The target is a DUF306 domain-containing protein from Flavobacteriales.

Target sequence: MKKLITLWLCIACISVWGQSDESDQLDYGFNGIWNSGNVSLDSLHTCLEVKNGTLASFKMILMLNNGAKVLQFNEAGKCFSDKALEALKTCSEGTQVMFSEVMQVQDNGGRSKVKGKSYIVVQ

Starting nanobody binder, numbered sequentially along the chain: QVQLVESGGGLVQAGGSLRLSCTASGYPFSFSLMAWYRQAPGKERELVAAIDSDGFTVYADSVKGRFTISRDNTKNTVSLQMDSLKPEDTAVYYCNAIGFSPDTGQAEHFWGQGTQVTVSS

Predicted starting complex, target first:
């Protein structure tokens, strides 16, 4: 945010395009889709895609049957448990899949939260 | 011990508005999901709206464009602004929260006692 604002201050200077801490943060993708939005679950991947770090854990929330059935999975690492994969295989078009409490391993050995993402299943 | 307390229900004329609020106490962590469900006489409880800890929302088709869910994570409070109310919105509205304990790895659902919303024609 600040770096974009600095870029557009009427100074017309080159912003610091050499990465900031925020631009080097862990990012992840779901079934090949890196931004919140629509996702196809054809050829379901067994793990989240991860770059710029190591994912320690995450939570997945499935809003099945228009929210009549809400399932929640606590996953270690970046890969889905067998139960989570089975649930994902039953998702219909319009199911919302939310990733929250996504935790990365910090360089100092601690853990910190990464921003969540939300997807809608499409066919 | 977690307690969810709803408020803001009542009687309103069709076309009117109400704002429901629910505050959770006794939970030392942030909830993964907070939601409003409703149950009309003779019907099953249904999701109205949900909001996760990052602000992503889900709405039932019947309320899209009329209802707005929001939350305040610092107070564990979820609200539902209900506009353009219809008689078919008459129901008991329940606050729901889903917590996740990193210590146990278990998901836990918490429910409020419900608040009556009645929309007269």
């Amino acid at each position: 945010m600040k770096k974009l604002i600095t870029l557009w201050l009427c100074i017309a200077c080159i912003s610091v395009w050499g990465q900031s801490d925020e631009s080097d943060q862990l990012d992840y993708g779901f079934n090949g889709i890196w931004n919140s939005g629509n996702v196809s679950l054809d050829s379901l991947h067994t793990c989240l895609e991860v770059k710029n770090g190591t994912l320690a854990s995450f939570k997945m929330i499935l809003m099945l049957n228009n929210g009549a059935k809400v399932l929640q999975f606590n996953e270690a690492g970046k890969c889905f448990s067998d139960k989570a994969l089975e649930a994902l295989k039953t998702c219909s078009e319009g199911t919302q899949v939310m990733f929250s409490e996504v935790m990365q391993v910090q360089d100092n050995g601690g853990r910190s939260k990464v921003k969540g993402k939300s997807y809608i299943v499409v066919q | 011990q977690v307690q969810l307390v709803e408020s803001g229900g009542g009687l309103v004329q069709a076309g009117g508005s109400l704002r429901l609020s629910c505050t959770a106490s006794g939970y030392p962590f942030s909830f993964s999901l907070m939601a409003w469900y409703r149950q009309a006489p003779g019907k099953e409880r249904e999701l109205v709206a949900a909001i996760d800890s990052d602000g992503f929302t889900v709405y039932a088709d019947s309320v899209k464009g009329r209802f707005t869910i929001s939350r305040d994570n610092t107070k564990n409070t979820v609200s539902l602004q209900m506009d353009s109310l219809k008689p078919e919105d008459t129901a008991v509205y329940y606050c729901n929260a889903i917590g996740f304990s990193p210590d146990t790895g278990q998901a836990e659902h918490f429910w409020g006692q419900g608040t009556q919303v009645t929309v007269s024609s």

All structures and outcomes here are computational predictions, and none has been tested experimentally.

Substituting L to M at position 33, in the binder's CDR1, should make binding much weaker. L33 packs against I61, M63 and M98, a hydrophobic patch on the target's strands, whereas the mutant cannot be placed reliably on the target. Methionine is also hydrophobic, so the loss probably reflects its longer, unbranched shape. The starting design remains the template, the best design so far and the basis for the next mutant.

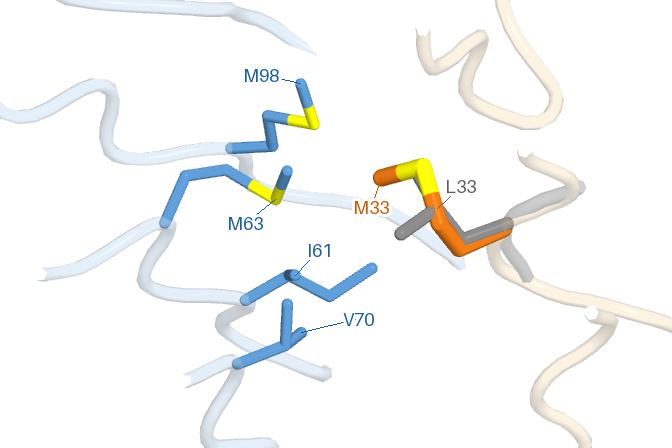
L to M at binder position 33 beside target I61, M63 and M98, with the old side chain gray, the new one orange and target residues blue. Only one of the repeated predictions is pictured each time, with dashes for its possible hydrogen bonds; only those that persist from model to model count as bonds in the text.

With F to T at position 56, in CDR2, the predicted outcome is a large improvement. F56 lies against target G116, K117 and S118, while T56 contacts M98, S100 and G116 in a shifted pose. Binder A50 now meets target M63, and binder D52 gains a salt bridge to K59 and packing against I61. Removing the bulky ring plausibly lets CDR2 settle against the strands. This mutant becomes the template.

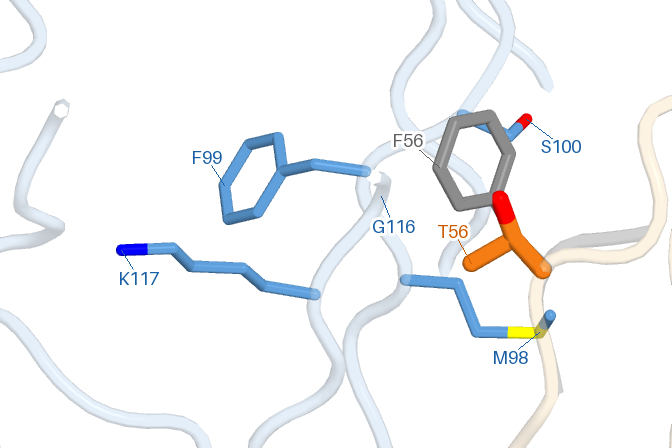
F to T at binder position 56, with target M98, S100, G116 and K117.

Once A to S at position 50, D to S at 54 and I to P at 98 are combined, binding is expected to fall sharply. In the template, A50 contacts target M63, D54 touches S100 and hydrogen-bonds to the E101 backbone, and I98 in CDR3 rests on V70. No dependable pose emerges, and the three effects cannot be separated.

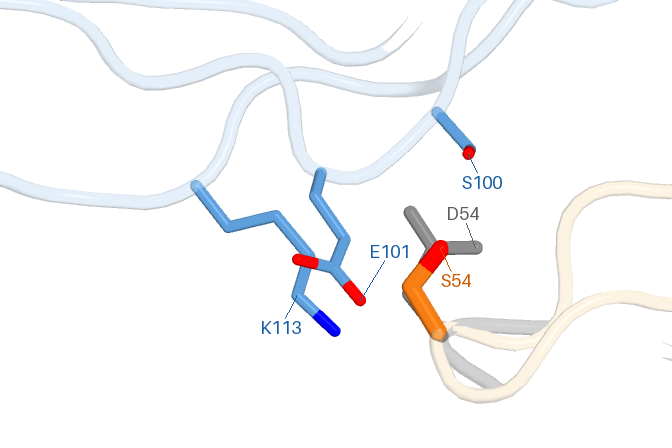
D to S at binder position 54, near target S100, E101 and K113.

The predicted effect of V to A at position 58 with I to P at 98 is improved engagement. V58 touches target Q96, M98 and S118, of which A58 keeps only M98, and P98 gives up the V70 contact. Binder S32 loses its hydrogen bonds to K59 and Q72, and L33 leaves M63. In exchange, the backbones of binder Y59 and G105 bond to target Q96 and Q72, and binder Q106 meets L71. These gains may outweigh the losses, though neither substitution can be credited alone. Both enter the template.

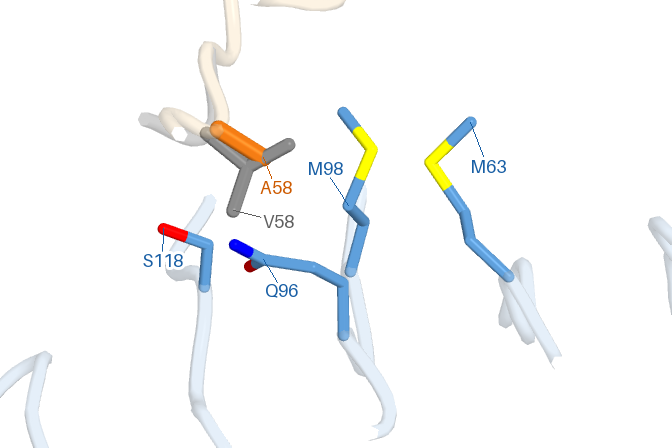
V to A at binder position 58, with target Q96, M98 and S118.

Q to E at position 106, in CDR3, is predicted to be neutral. E106 keeps the contact that Q106 makes with target L71 and also reaches K69. Despite the opposite charges, no salt bridge to that lysine appears, and the template keeps Q106.

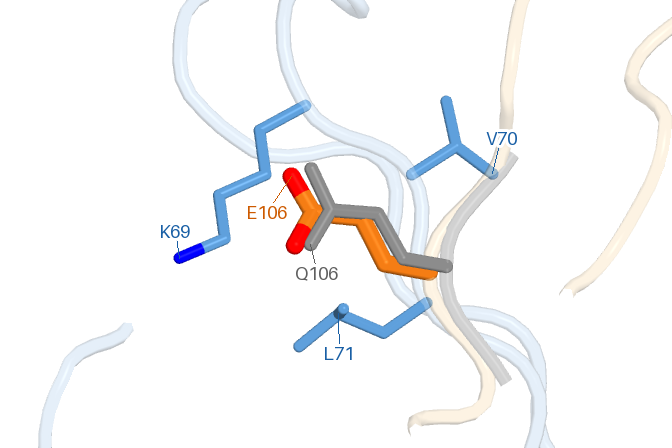
Q to E at binder position 106, beside target K69, V70 and L71.

After F to I at position 100 and S to N at 101, modelled binding is about the same. Binder F100 covers target V70, L71 and Q72, whereas I100 reaches only Q72, and binder H109 also loses V70. Position 101 makes no lasting contact in either form. The full aromatic footprint seems dispensable here, and neither substitution is kept.

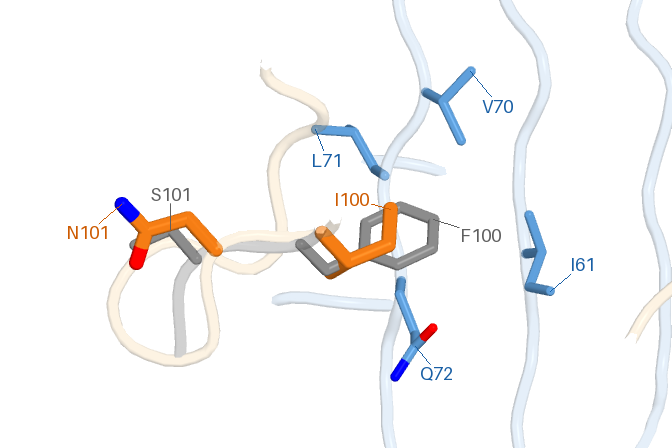
F to I at binder position 100 and S to N at 101, with target V70, L71 and Q72.

Introducing L to I at position 33 and S to A at 53 should weaken binding greatly. L33 sits on target I61 and M98, and S53 hydrogen-bonds to E101, but the mutant has no well-defined pose. Alanine lacks the serine hydroxyl and isoleucine branches closer to the backbone, so either could be responsible.

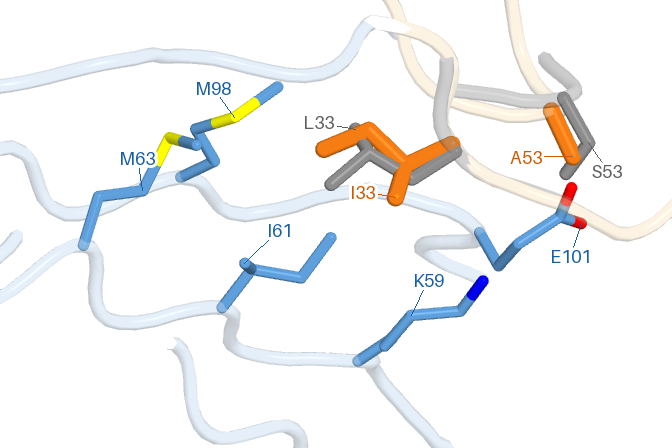
L to I at binder position 33 and S to A at 53, near target I61, M98 and E101.

For D to Y at position 54, the computed outcome is a steep decline. The contacts of D54 with target S100 and the E101 backbone give way to an uncertain pose. A large aromatic ring probably cannot reproduce the short polar contact that aspartate makes with this target loop.

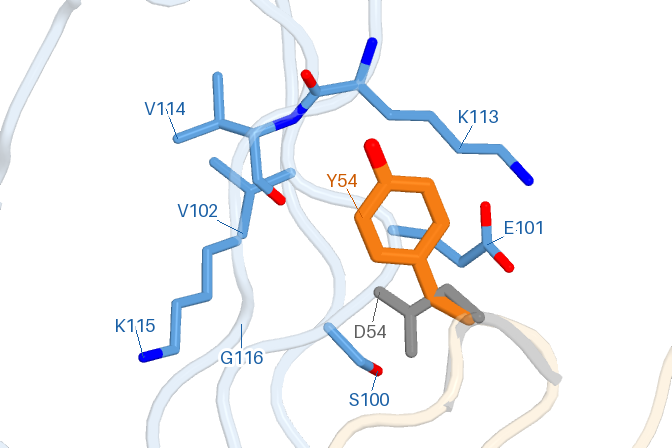
D to Y at binder position 54, near target S100, E101 and K113.

With D to T at position 52 and F to I at 100, binding is expected to drop far below the template's. D52 forms a salt bridge with target K59 and a hydrogen bond with S100, while T52 only rests against S100. Binder I100 merely grazes Q72. The bonds from binder S53 to E101 and from G105 to Q72 disappear, as does the T56 contact with S100, although L33 regains M63 and P98 meets V70. Since I100 is tolerated alongside N101, losing the charge at 52 is the likelier cause.

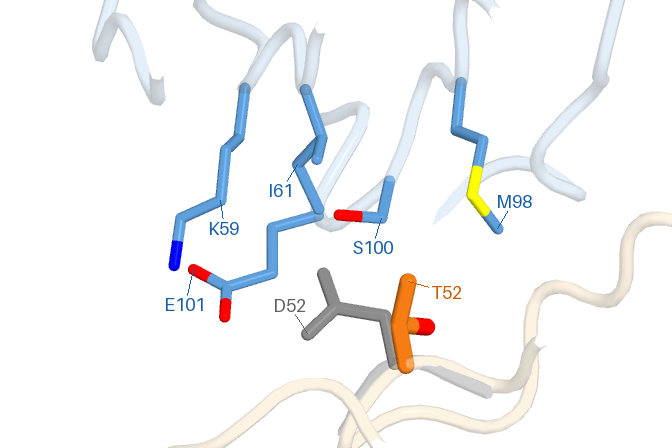
D to T at binder position 52, with target K59, S100 and E101.

Together, T to Y at position 56, A to V at 58 and Y to R at 59 greatly reduce predicted engagement. In the template, T56 contacts target S100, G116 and K117, A58 contacts M98, and the Y59 backbone bonds to Q96. The mutant finds no convincing pose. Restoring a ring at 56 may undo the benefit of threonine, although the other substitutions could contribute.

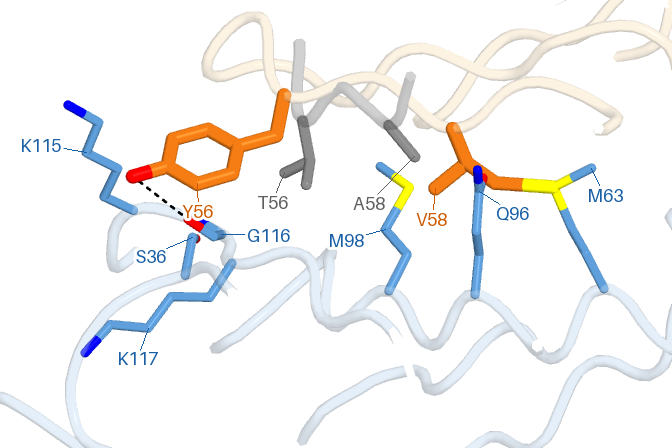
T to Y at binder position 56 and A to V at 58, with target Q96, M98, G116 and K117.

F to G at position 29 with F to I at 100 is predicted to be strongly unfavorable, leaving no reliable pose. Binder F100 contacts target V70, L71 and Q72, but F29 has no steady contact, and I100 is tolerated elsewhere. The contacts therefore do not explain the loss, though glycine may loosen CDR1.

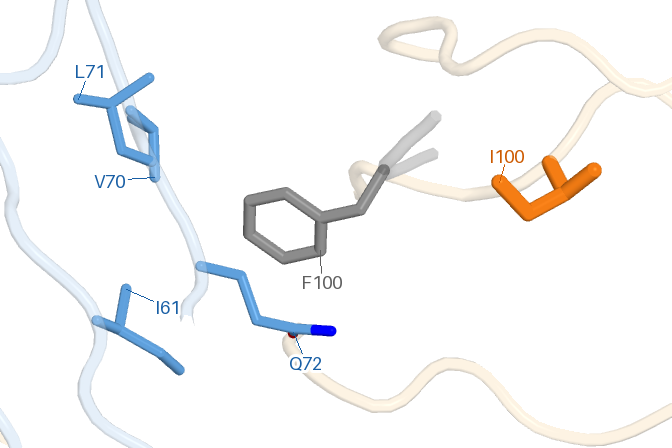
F to I at binder position 100, near target V70, L71 and Q72.

After L to I at position 33 alone, modelled binding is much reduced. L33 packs against target I61 and M98, and its isomer yields no settled pose. In this template, side-chain shape appears to matter, and this substitution would suffice to explain the decline of the earlier pairing with A53.

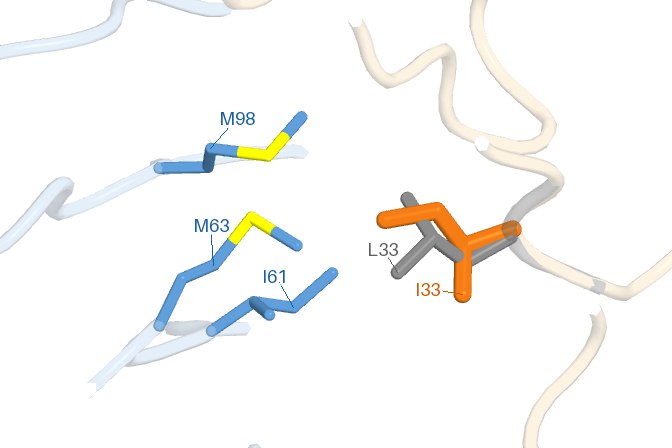
L to I at binder position 33, beside target I61, M63 and M98.

Combining D to R at position 54, A to L at 58 and A to I at 107 should make binding far weaker. D54 meets target S100 and E101, A58 meets M98, and A107 both touches V70 and pairs with its backbone. All three side chains grow, one reverses its charge, and the pose becomes uncertain. Crowding is plausible, but cannot be assigned to one site.

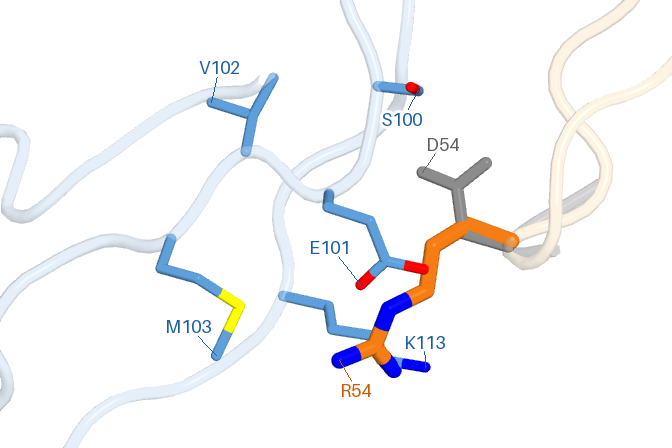
D to R at binder position 54, near target S100, E101 and K113.

With P to I at position 98, G to L at 99 and A to G at 107, all in CDR3, the predicted outcome is an improvement. Restored I98 packs against target V70, which P98 does not hold. G107 keeps the backbone hydrogen bond to V70 but loses its packing there, as does binder H109. Position 99 makes no stable contact before or after. Isoleucine may cover V70 better, or the loop may adopt a better shape, but no substitution is isolated. All three enter the template.

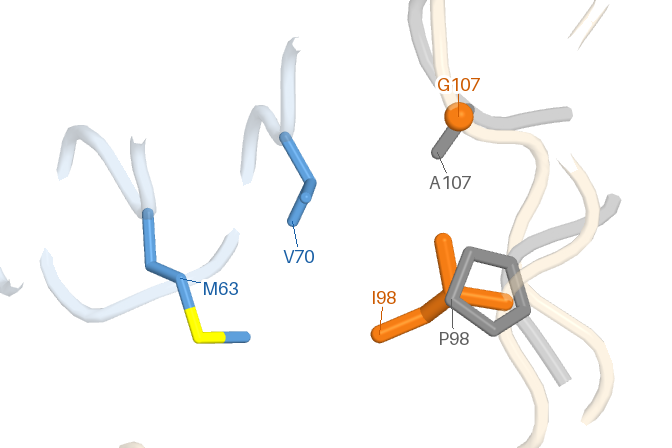
A to G at binder position 107 and P to I at 98, with target M63 and V70.

Once L to F at position 33, D to N at 54 and F to A at 100 are made, binding is expected to decrease markedly. L33 contacts target I61 and M98, while binder F100 now spans I61, V70, L71 and Q72. D54 touches S100, E101 and K113 and bonds to the E101 backbone. Asparagine would remove the like-charge repulsion with E101, but the mutant has no credible pose, and any of the three substitutions may be the cause.

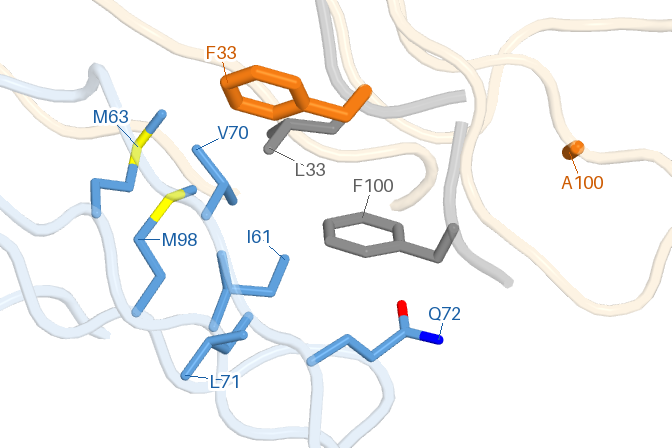
L to F at binder position 33 and F to A at 100, near target I61, V70, Q72 and M98.

The joint effect of L to I at position 33, F to V at 100 and Q to E at 106 is predicted engagement comparable to the template's. I33 keeps target I61 but loses M98, V100 retains only Q72, and E106 still touches L71. The contacts do not explain why I33 is tolerated here, but its effect evidently depends on the rest of the binder. The template is retained.

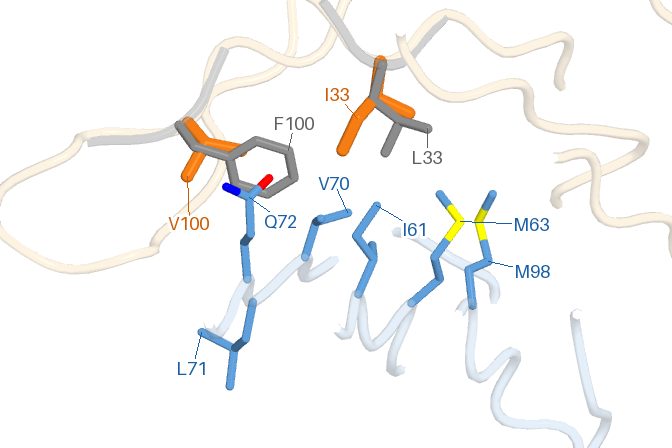
L to I at binder position 33 and F to V at 100, with target I61, Q72 and M98.

The best design carries F to T at position 56, V to A at 58, G to L at 99 and A to G at 107. It is predicted to bind far better than the starting design, with a confidently modelled interface.

Final sequence: QVQLVESGGGLVQAGGSLRLSCTASGYPFSFSLMAWYRQAPGKERELVAAIDSDGTTAYADSVKGRFTISRDNTKNTVSLQMDSLKPEDTAVYYCNAILFSPDTGQGEHFWGQGTQVTVSS

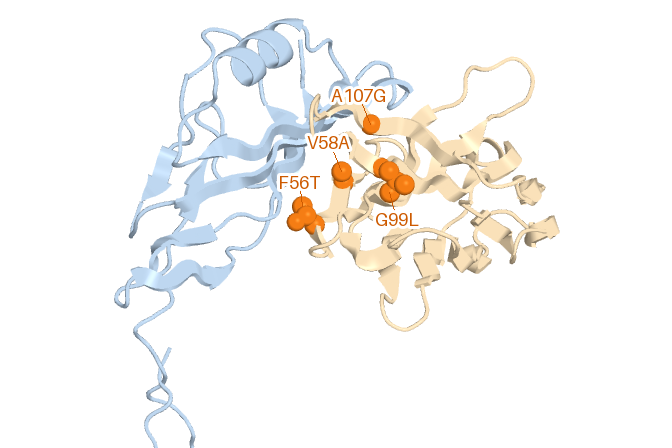
The final complex, with the target pale blue, the binder pale orange and side chains that differ from the start as orange spheres.

The predictions favor a binder that covers the target's hydrophobic I61, M63 and M98 with leucine at 33 and small side chains, here alanines, at 50 and 58. Methionine at 33 is disfavored, and isoleucine is tolerated in only one setting. CDR2 supplies the main polar contacts: D52 pairs with target K59, while S53 and D54 hydrogen-bond to E101. Compact threonine at 56, against target S100, G116 and K117, gives the clearest single gain.

Along the target strand from V70 to Q72, the favored CDR3 offers backbone hydrogen bonds from G105 and G107 and hydrophobic cover from I98 and F100, although positions 100 and 106 accept some variation. Binder Y37, L47 and H109 hold the target backbone from N66 to A68, and the T57 and Y59 backbones bond to S118 and Q96. The models argue against aromatic rings at 54 or 56 and, less directly, against removing the charge at 52 or the phenylalanine at 29.